# Editing a minibinder against ribonuclease VapC

The binder covers a mostly helical surface of ribonuclease VapC from Pseudonocardiaceae. Leucine, valine, methionine and isoleucine side chains give this surface a nonpolar character, while arginines, a lysine, an aspartate and serines offer charged and polar partners. The binder, a minibinder of 84 residues, meets it with four β-strands.

Target sequence: MIYFDTSALVKLVRTEAETPDLRAWIEDRSGRRAVSSSLARVELIRAVRVEGDEAIRVATRVLVEIDQLPMTMDLLDAAGALPLLLKSLDAIHLASALRLRGDLDAFVAYDKKLLVAADEMGLPTASPGTSG

Starting binder: SSFDEELLRLIRAAQTGDPDAIAALKAFARENADRFKILEEEDGDYLVVFVLPTEEGELRFNLFFFPGDDGDDYEFDVLIEDAN

In silico complex, binder last:
């Protein structure tokens, strides 16, 4: 499975410097299940709504193509208990990805603090287009 | 219950985007914090979660409060999921 943080999903809705490398990276792994949190339904739309209705339609298609872990009460408790200095919403993404440990091929994000935290927790981090 | 009815009324009012309604809902949640799961950021992001029983099962309400760009008014979104 590949977990996508909202910072990665935004690059699939609007073209940014990393978008070509991210798309190529995903295409190389087309047989892998794409997963995020149901939090992404709120974050992605908010991030792109200023771009207009077409961006919202693209974001909606991206969200339909990924499986989304629900924000259950026990997951929210786990996110709040993380011993790391993270924004609460970033902690929800990290806690969600940690539930998939063992089956996770990559945790894809572009937020530096989130990437450091995910790496410290032993997740296989990736940020295509930044390390190359 | 009258608590659940008031909460739903405040949510519906906040969904109109009225800044005063959003502030009222956020204040209601803070005043009743023992009834909710609350995650709060230092930079102002705020998530309020609760579960309501319905005839079709339990629903989890995720109330999102985002500070505006100039930091004055909050924006509001809600995500409703099955609680299972």
């Amino acid at each position: 499975m590949i977990y996508f943080d909202t910072s990665a999903l935004v690059k699939l809705v609007r073209t940014e410097a990393e978008t070509p490398d991210l798309r190529a990276w995903i295409e190389d792994r087309s047989g892998r299940r794409a997963v995020s949190s149901s939090l992404a339904r709120v974050e992605l739309i908010r991030a792109v709504r200023v771009e207009g209705d077409e961006a919202i339609r693209v974001a909606t298609r991206v969200l339909v193509e990924i499986d989304q872990l629900p924000m259950t009460m026990d997951l929210l408790d786990a996110a709040g208990a993380l011993p790391l200095l993270l924004k609460s919403l970033d902690a929800i993404h990290l806690a969600s990805a940690l539930r998939l440990r063992g089956d996770l091929d990559a945790f894809v994000a572009y937020d530096k603090k989130l990437l450091v935290a995910a790496d410290e927790m032993g997740l296989p981090t990736a940020s295509p287009g930044t390390s190359g | 219950s009258s608590f659940d009815e008031e909460l739903l009324r405040l949510i519906r009012a906040a969904q109109t985007g009225d800044p005063d309604a959003i502030a009222a809902l956020k204040a209601f949640a803070r005043e009743n914090a023992d009834r909710f799961k609350i995650l709060e950021e230092e930079d102002g992001d705020y998530l309020v979660v609760f579960v309501l029983p319905t005839e079709e099962g339990e629903l989890r309400f995720n109330l999102f409060f985002f500070p505006g760009d100039d930091g004055d008014d909050y924006e509001f979104d809600v995500l409703i999921e099955d609680a299972n």

All structures here are computer models, and the binding outcomes drawn from them are predictions, not measurements. Each mutant is made from and compared with the parent sequence, meaning the best design so far. Edits are always to the binder.

## L59K and D77Y

Binder L59, on strand 3, has no lasting contact with the target, while binder D77, on strand 4, forms salt bridges with target R46 and R49. With L59K and D77Y, the prediction is a better binder, and this becomes the parent sequence.

Y77 lies against target V42 and R46 and hydrogen-bonds to R49, while K59 stays out of contact. The tyrosine plausibly helps by adding nonpolar surface while keeping a polar link, although neither edit is tested alone.

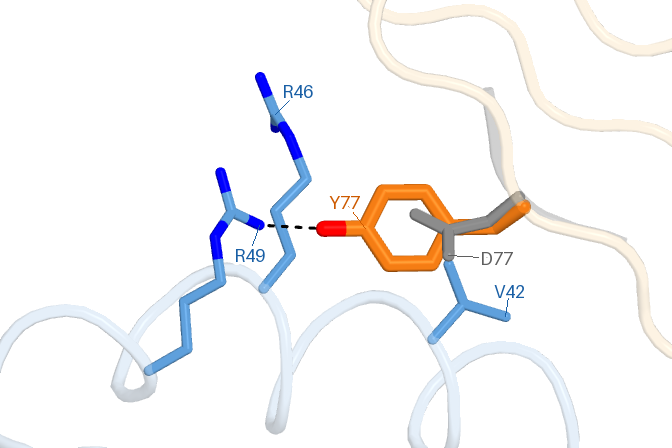
D77Y, with the old side chain in gray, the new one in orange and target V42, R46 and R49 in blue. Each close-up shows one of several predicted models, with close polar atoms joined by dashes; the description keeps to bonds found in a majority of the models.

## E41D

Binder E41, on strand 1, rests against target K87 and S88 and hydrogen-bonds to S88. If it is shortened by E41D, the binder is expected to bind more strongly. The edit is carried forward.

D41 keeps only the contact with target K87, but the backbone of binder E40 gains a hydrogen bond to target S88. The shorter acid may let the strand settle more comfortably.

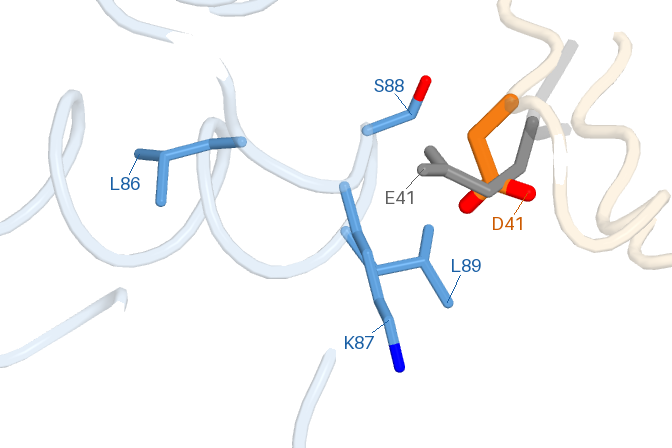
E41D beside target L86, K87, S88 and L89.

## F66S

F66S puts a small polar residue on strand 3, in place of a ring that touches target V42, R46 and L89. The predicted outcome is a large loss of affinity, so the parent sequence stays.

The mutant cannot be placed reliably on the target, leaving no new contacts to read. Serine probably cannot cover the nonpolar patch that phenylalanine buries.

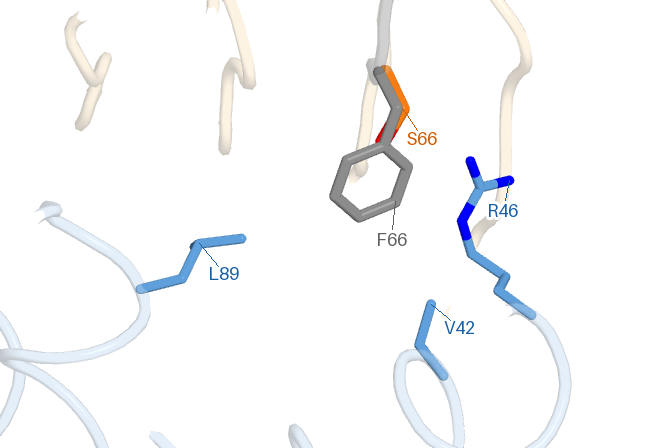
F66S with target V42, R46 and L89.

## E5D

Binder E5 sits in helix 1 and makes no regular contact with the target. Introduced into the parent sequence, E5D produces essentially no change in computed binding and is not kept.

D5 is also out of contact, so a neutral result is reasonable for this exchange of acids.

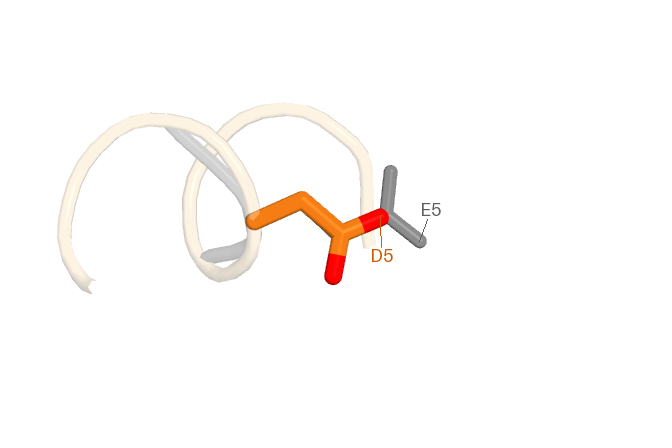
E5D, with no target residue near enough to draw.

## R60T and Y77V

Binder R60, on strand 3, touches target M71 and T72 and hydrogen-bonds to the M71 backbone. Binder Y77 meets target V42, R46 and R49. Together, R60T and Y77V are predicted to be a neutral change, and the parent sequence stands.

T60 only grazes target M71, and V77 retains the contact with target V42. Other contacts shift, with binder D41 gaining hydrogen bonds to target S88, so gains may offset losses. Nonpolar contact with V42 could be the useful feature that valine and tyrosine share.

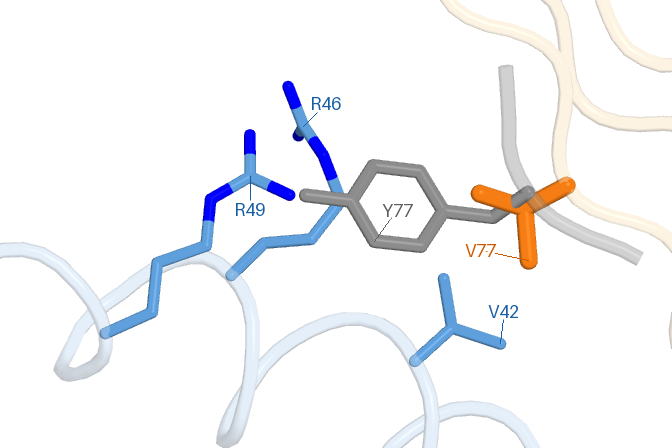
Y77V with target V42, R46 and R49.

## E75D

Binder E75, on strand 4, forms salt bridges with target R46 and R49. If edited by E75D, the binder is predicted to bind about as strongly, and E75 stays.

D75 pairs with the same arginines, and the backbone of binder P67 gains a hydrogen bond to target R46. Charge seems to matter more here than length.

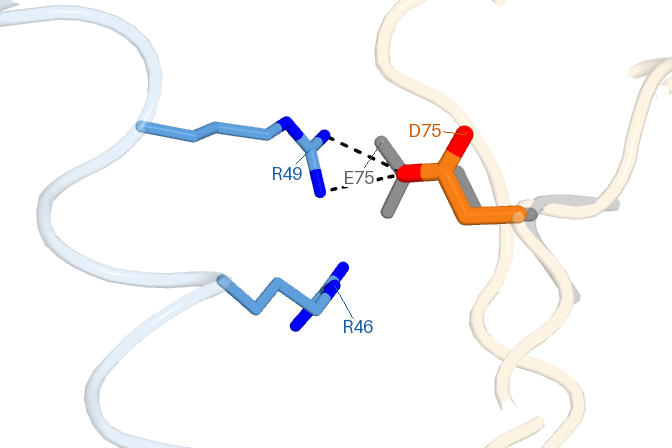
E75D facing target R46 and R49.

## K37L and V49A

Binder K37, on strand 1, touches target L76 and forms a salt bridge with target D77. Binder V49, on strand 2, contacts target M73 and L76. For K37L with V49A, the predicted outcome is a gain of affinity, and both edits join the parent sequence.

L37 gives up the salt bridge but lies against target M73, L76 and D77. A49 still touches target M73, and binder L47 now reaches target L76. Leucine may suit this largely nonpolar patch, with alanine making room, but their contributions cannot be separated.

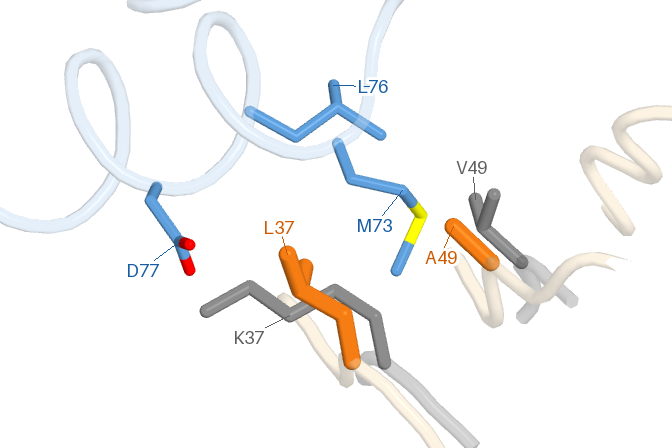
K37L and V49A with target M73, L76 and D77.

## P67W

Binder P67, on strand 3, only brushes target R46. Introduced into the parent sequence, P67W produces a loss in predicted binding and is dropped.

Despite its size, W67 also makes only glancing contact with R46. The contacts do not explain the loss, though proline may help shape the backbone beside binder F66.

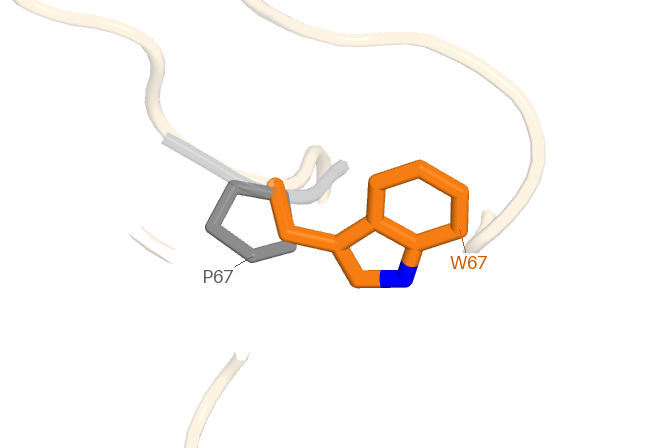
P67W, with no target residue within drawing range.

## L39P

The binder's L39, on strand 1, leans on target I92. With L39P, the prediction is a far worse binder, so the leucine stays.

P39 has no lasting target contact. Binder L37, D41 and L47 also lose their contacts with target D77, K87 and L76, respectively. Proline lacks a backbone NH and fits poorly in a strand, so it probably disturbs this whole side of the sheet.

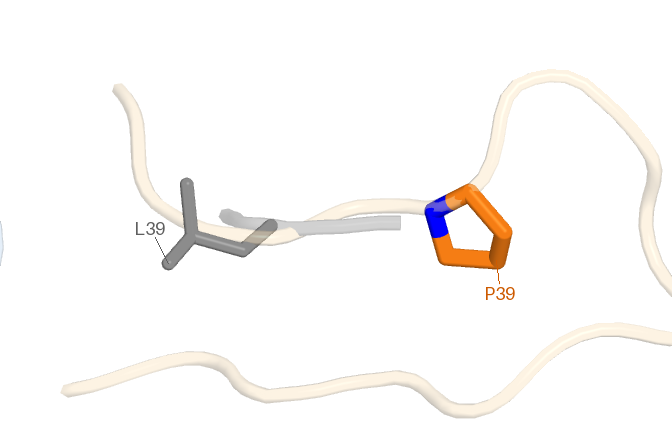
L39P, with the old binder laid onto the new pose and no target residue close enough to draw.

## L79Y and E81H

On strand 4, binder L79 touches target S38 and R41. Binder E81 hydrogen-bonds to target S38, forms a salt bridge with R41 and rests on P70. If edited by L79Y and E81H, the binder is expected to bind much less strongly, and neither edit is kept.

No dependable arrangement of the complex emerges. Crowding by the rings or loss of the acid could be responsible, and this mutant cannot tell them apart.

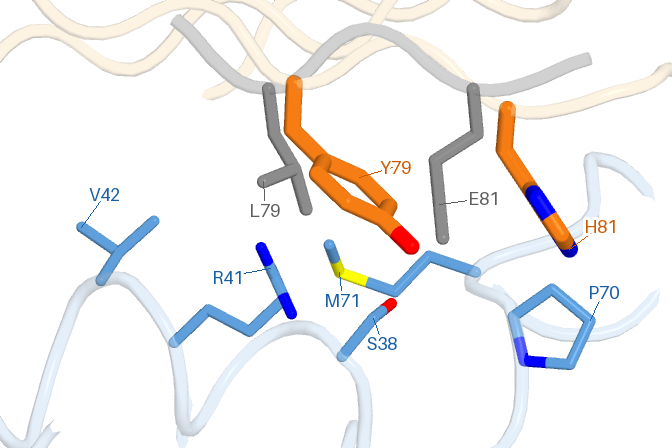
L79Y and E81H with target S38, R41, V42, P70 and M71.

## E42D

E42D shortens a binder loop residue that has no consistent partner on the target. The predicted outcome is essentially unchanged affinity, and the parent sequence is retained.

D42 finds no partner either. Binder L39 and D41 pick up contacts with target S88, which shows that added contacts need not improve a prediction.

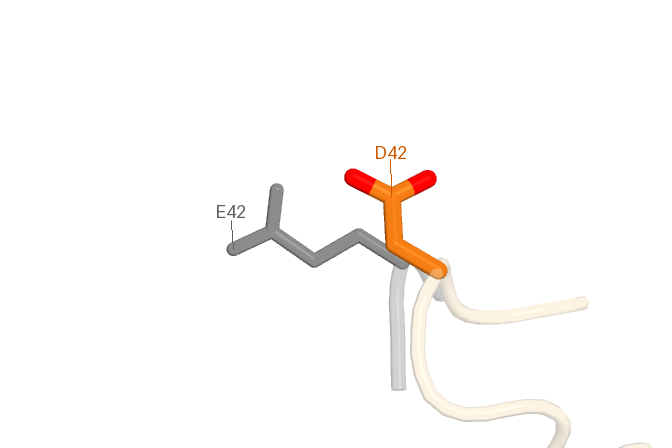
E42D, with no target residue near enough to show.

## E40D and F64A

Binder E40, on strand 1, skims target S88, while binder F64, on strand 3, sits among target L39, V42, M71 and L89. Introduced together, E40D and F64A produce a loss in modelled binding and are discarded.

D40 makes a backbone hydrogen bond to target S88, but A64 falls out of contact. Uncovering the nonpolar patch is the likelier cause, although the paired edit leaves that unproven.

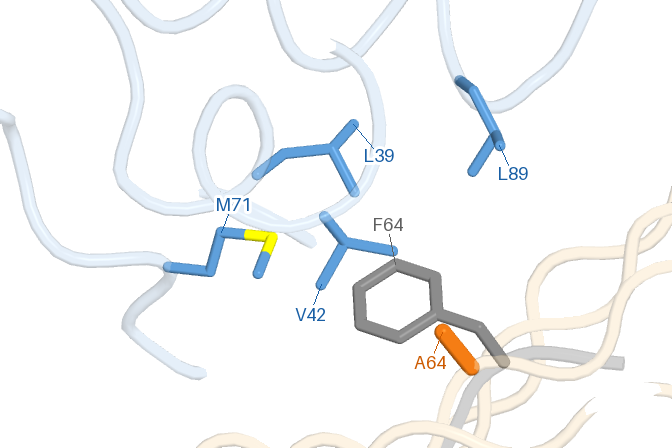
F64A with target L39, V42, M71 and L89.

## E40T and E75S

E40T changes the binder residue that skims target S88, and E75S removes the acid paired with target R46 and R49. The mutant is predicted to be a far worse binder, and the parent sequence remains.

The backbone of T40 hydrogen-bonds to target S88, while S75 hardly reaches target R46. The lost salt bridges offer a likely reason, but E40T may contribute.

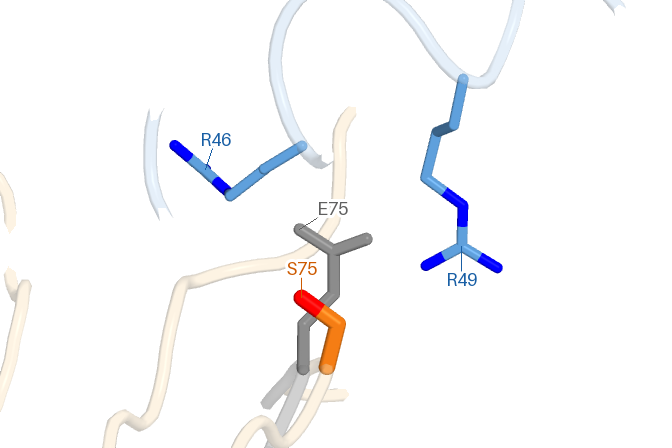
E75S near target R46 and R49.

## E81Y

Binder E81 contacts target S38 and P70 and pairs with target R41. If edited by E81Y alone, the binder is predicted to bind far less strongly, so the glutamate stays.

Y81 still hydrogen-bonds to target S38 and touches P70, but the salt bridge is gone. This suggests that the position needs a negative charge, tolerates rings poorly, or both, which also fits the mutant containing E81H.

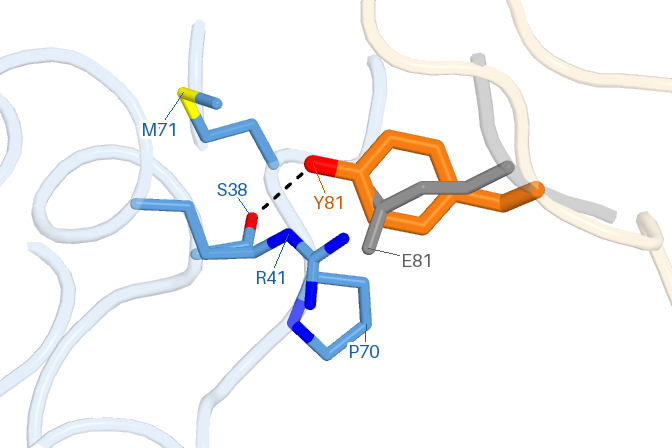
E81Y with target S38, R41, P70 and M71.

## F64L

F64L puts a smaller nonpolar side chain where the binder's ring meets target L39, V42, M71 and L89. The predicted outcome is about the same affinity, and F64 is retained.

L64 holds on to target L39 and V42, while binder D45 now touches target L89. Leucine apparently fills enough of a space that alanine leaves open.

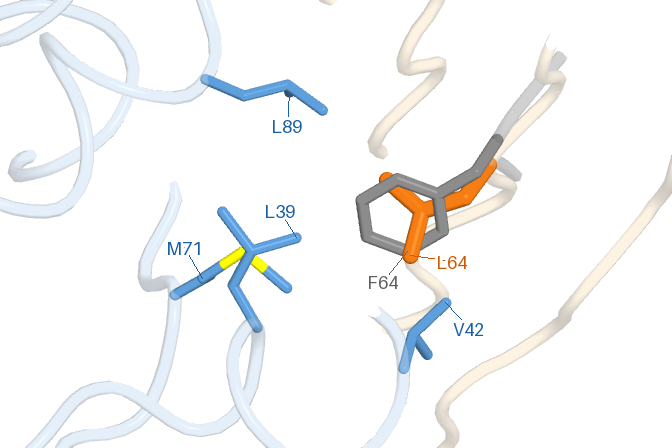
F64L among target L39, V42, M71 and L89.

## R12E

Binder R12, in helix 1, has no persistent target contact. Introduced into the parent sequence, R12E produces no net change in predicted binding and is set aside.

E12 does not engage the target either, which probably explains why even a reversal of charge is tolerated.

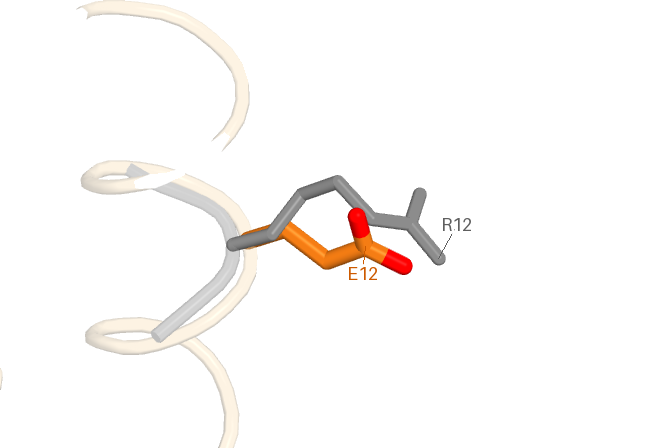
R12E, with no target residue close enough to appear.

## E75V

E75V, on its own, replaces the binder acid that pairs with target R46 and R49. The prediction is a worse binder, and the edit is not carried forward.

V75 makes no lasting contact with the target. Because aspartate is tolerated here while the valine and serine mutants both fall back, the salt bridges are probably what this position contributes.

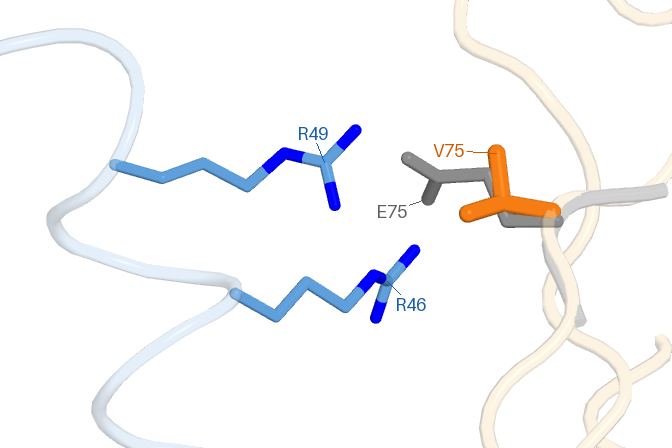
E75V with target R46 and R49.

## V51I

Binder V51, on strand 2, lightly touches target M73. If enlarged by V51I, the binder is expected to bind about as strongly, so the parent sequence is unchanged.

I51 sits more fully against M73. The extra contact may add little because binder L37 and A49 already meet that methionine.

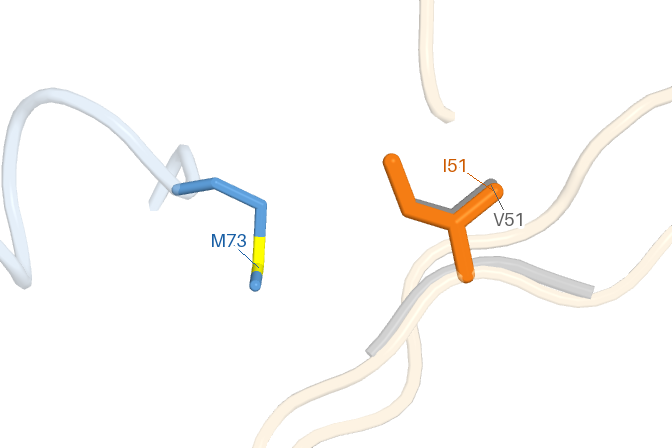
V51I beside target M73.

## N62H

Binder N62, on strand 3, rests against target M71. For N62H, the predicted outcome is a gain of affinity, and the edit is kept.

H62 preserves that contact and adds a hydrogen bond to the M71 backbone. Binder E81 also gains a bond to that backbone, while binder L47 loses touch with target L76. Histidine may suit this target loop because its ring offers both a flat surface and a polar nitrogen.

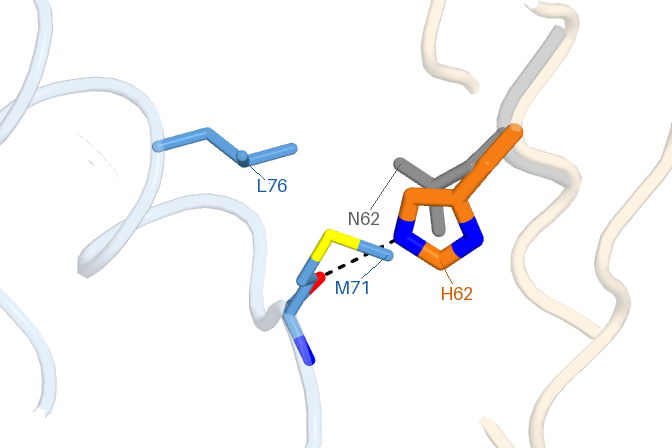
N62H with target M71 and L76.

## The resulting design

The best design carries K37L, E41D, V49A, L59K, N62H and D77Y. It is predicted to bind far better than the starting binder, and its interface is modelled with confidence.

Final binder: SSFDEELLRLIRAAQTGDPDAIAALKAFARENADRFLILEDEDGDYLVAFVLPTEEGEKRFHLFFFPGDDGDDYEFYVLIEDAN

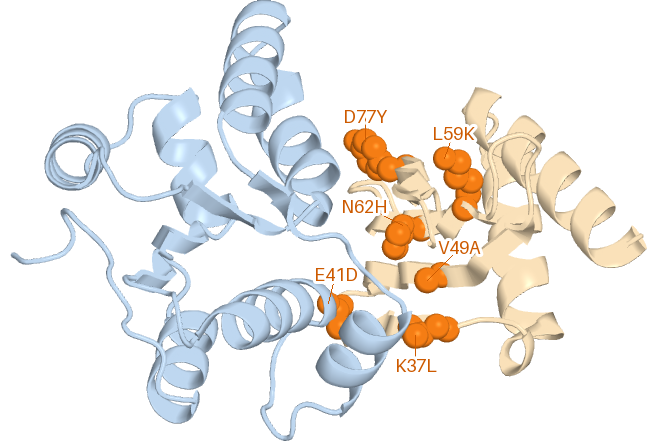
The whole final complex, with the target in pale blue, the binder in pale orange and side chains that differ from the start as orange spheres.

## What this target wants from a binder

The predictions favor substantial nonpolar side chains over target V42 and L89: phenylalanine at binder position 66, and phenylalanine or leucine at 64. Tyrosine at binder position 77 extends this cover, though valine is tolerated alongside R60T. Near target M73 and L76, they favor binder L37 and A49 as a pair, with binder L39 reaching target I92.

Around these nonpolar contacts, the predictions favor well-matched polar groups. Binder position 75 calls for an acid of either length facing target R46 and R49. Binder position 81 does best with glutamate near target S38 and P70, although its salt bridge to target R41 is absent from the final model, so charge may not be the whole reason. Aspartate is preferred to glutamate at binder position 41, beside target K87 and S88, and histidine to asparagine at binder position 62, against target M71.

The predictions argue against very small side chains at binder positions 64 and 66, removing the acid at 75, rings at 81, proline at 39 and tryptophan at 67. The edits tried at binder positions 5, 12 and 42, which lack regular target contact, offer no predicted benefit.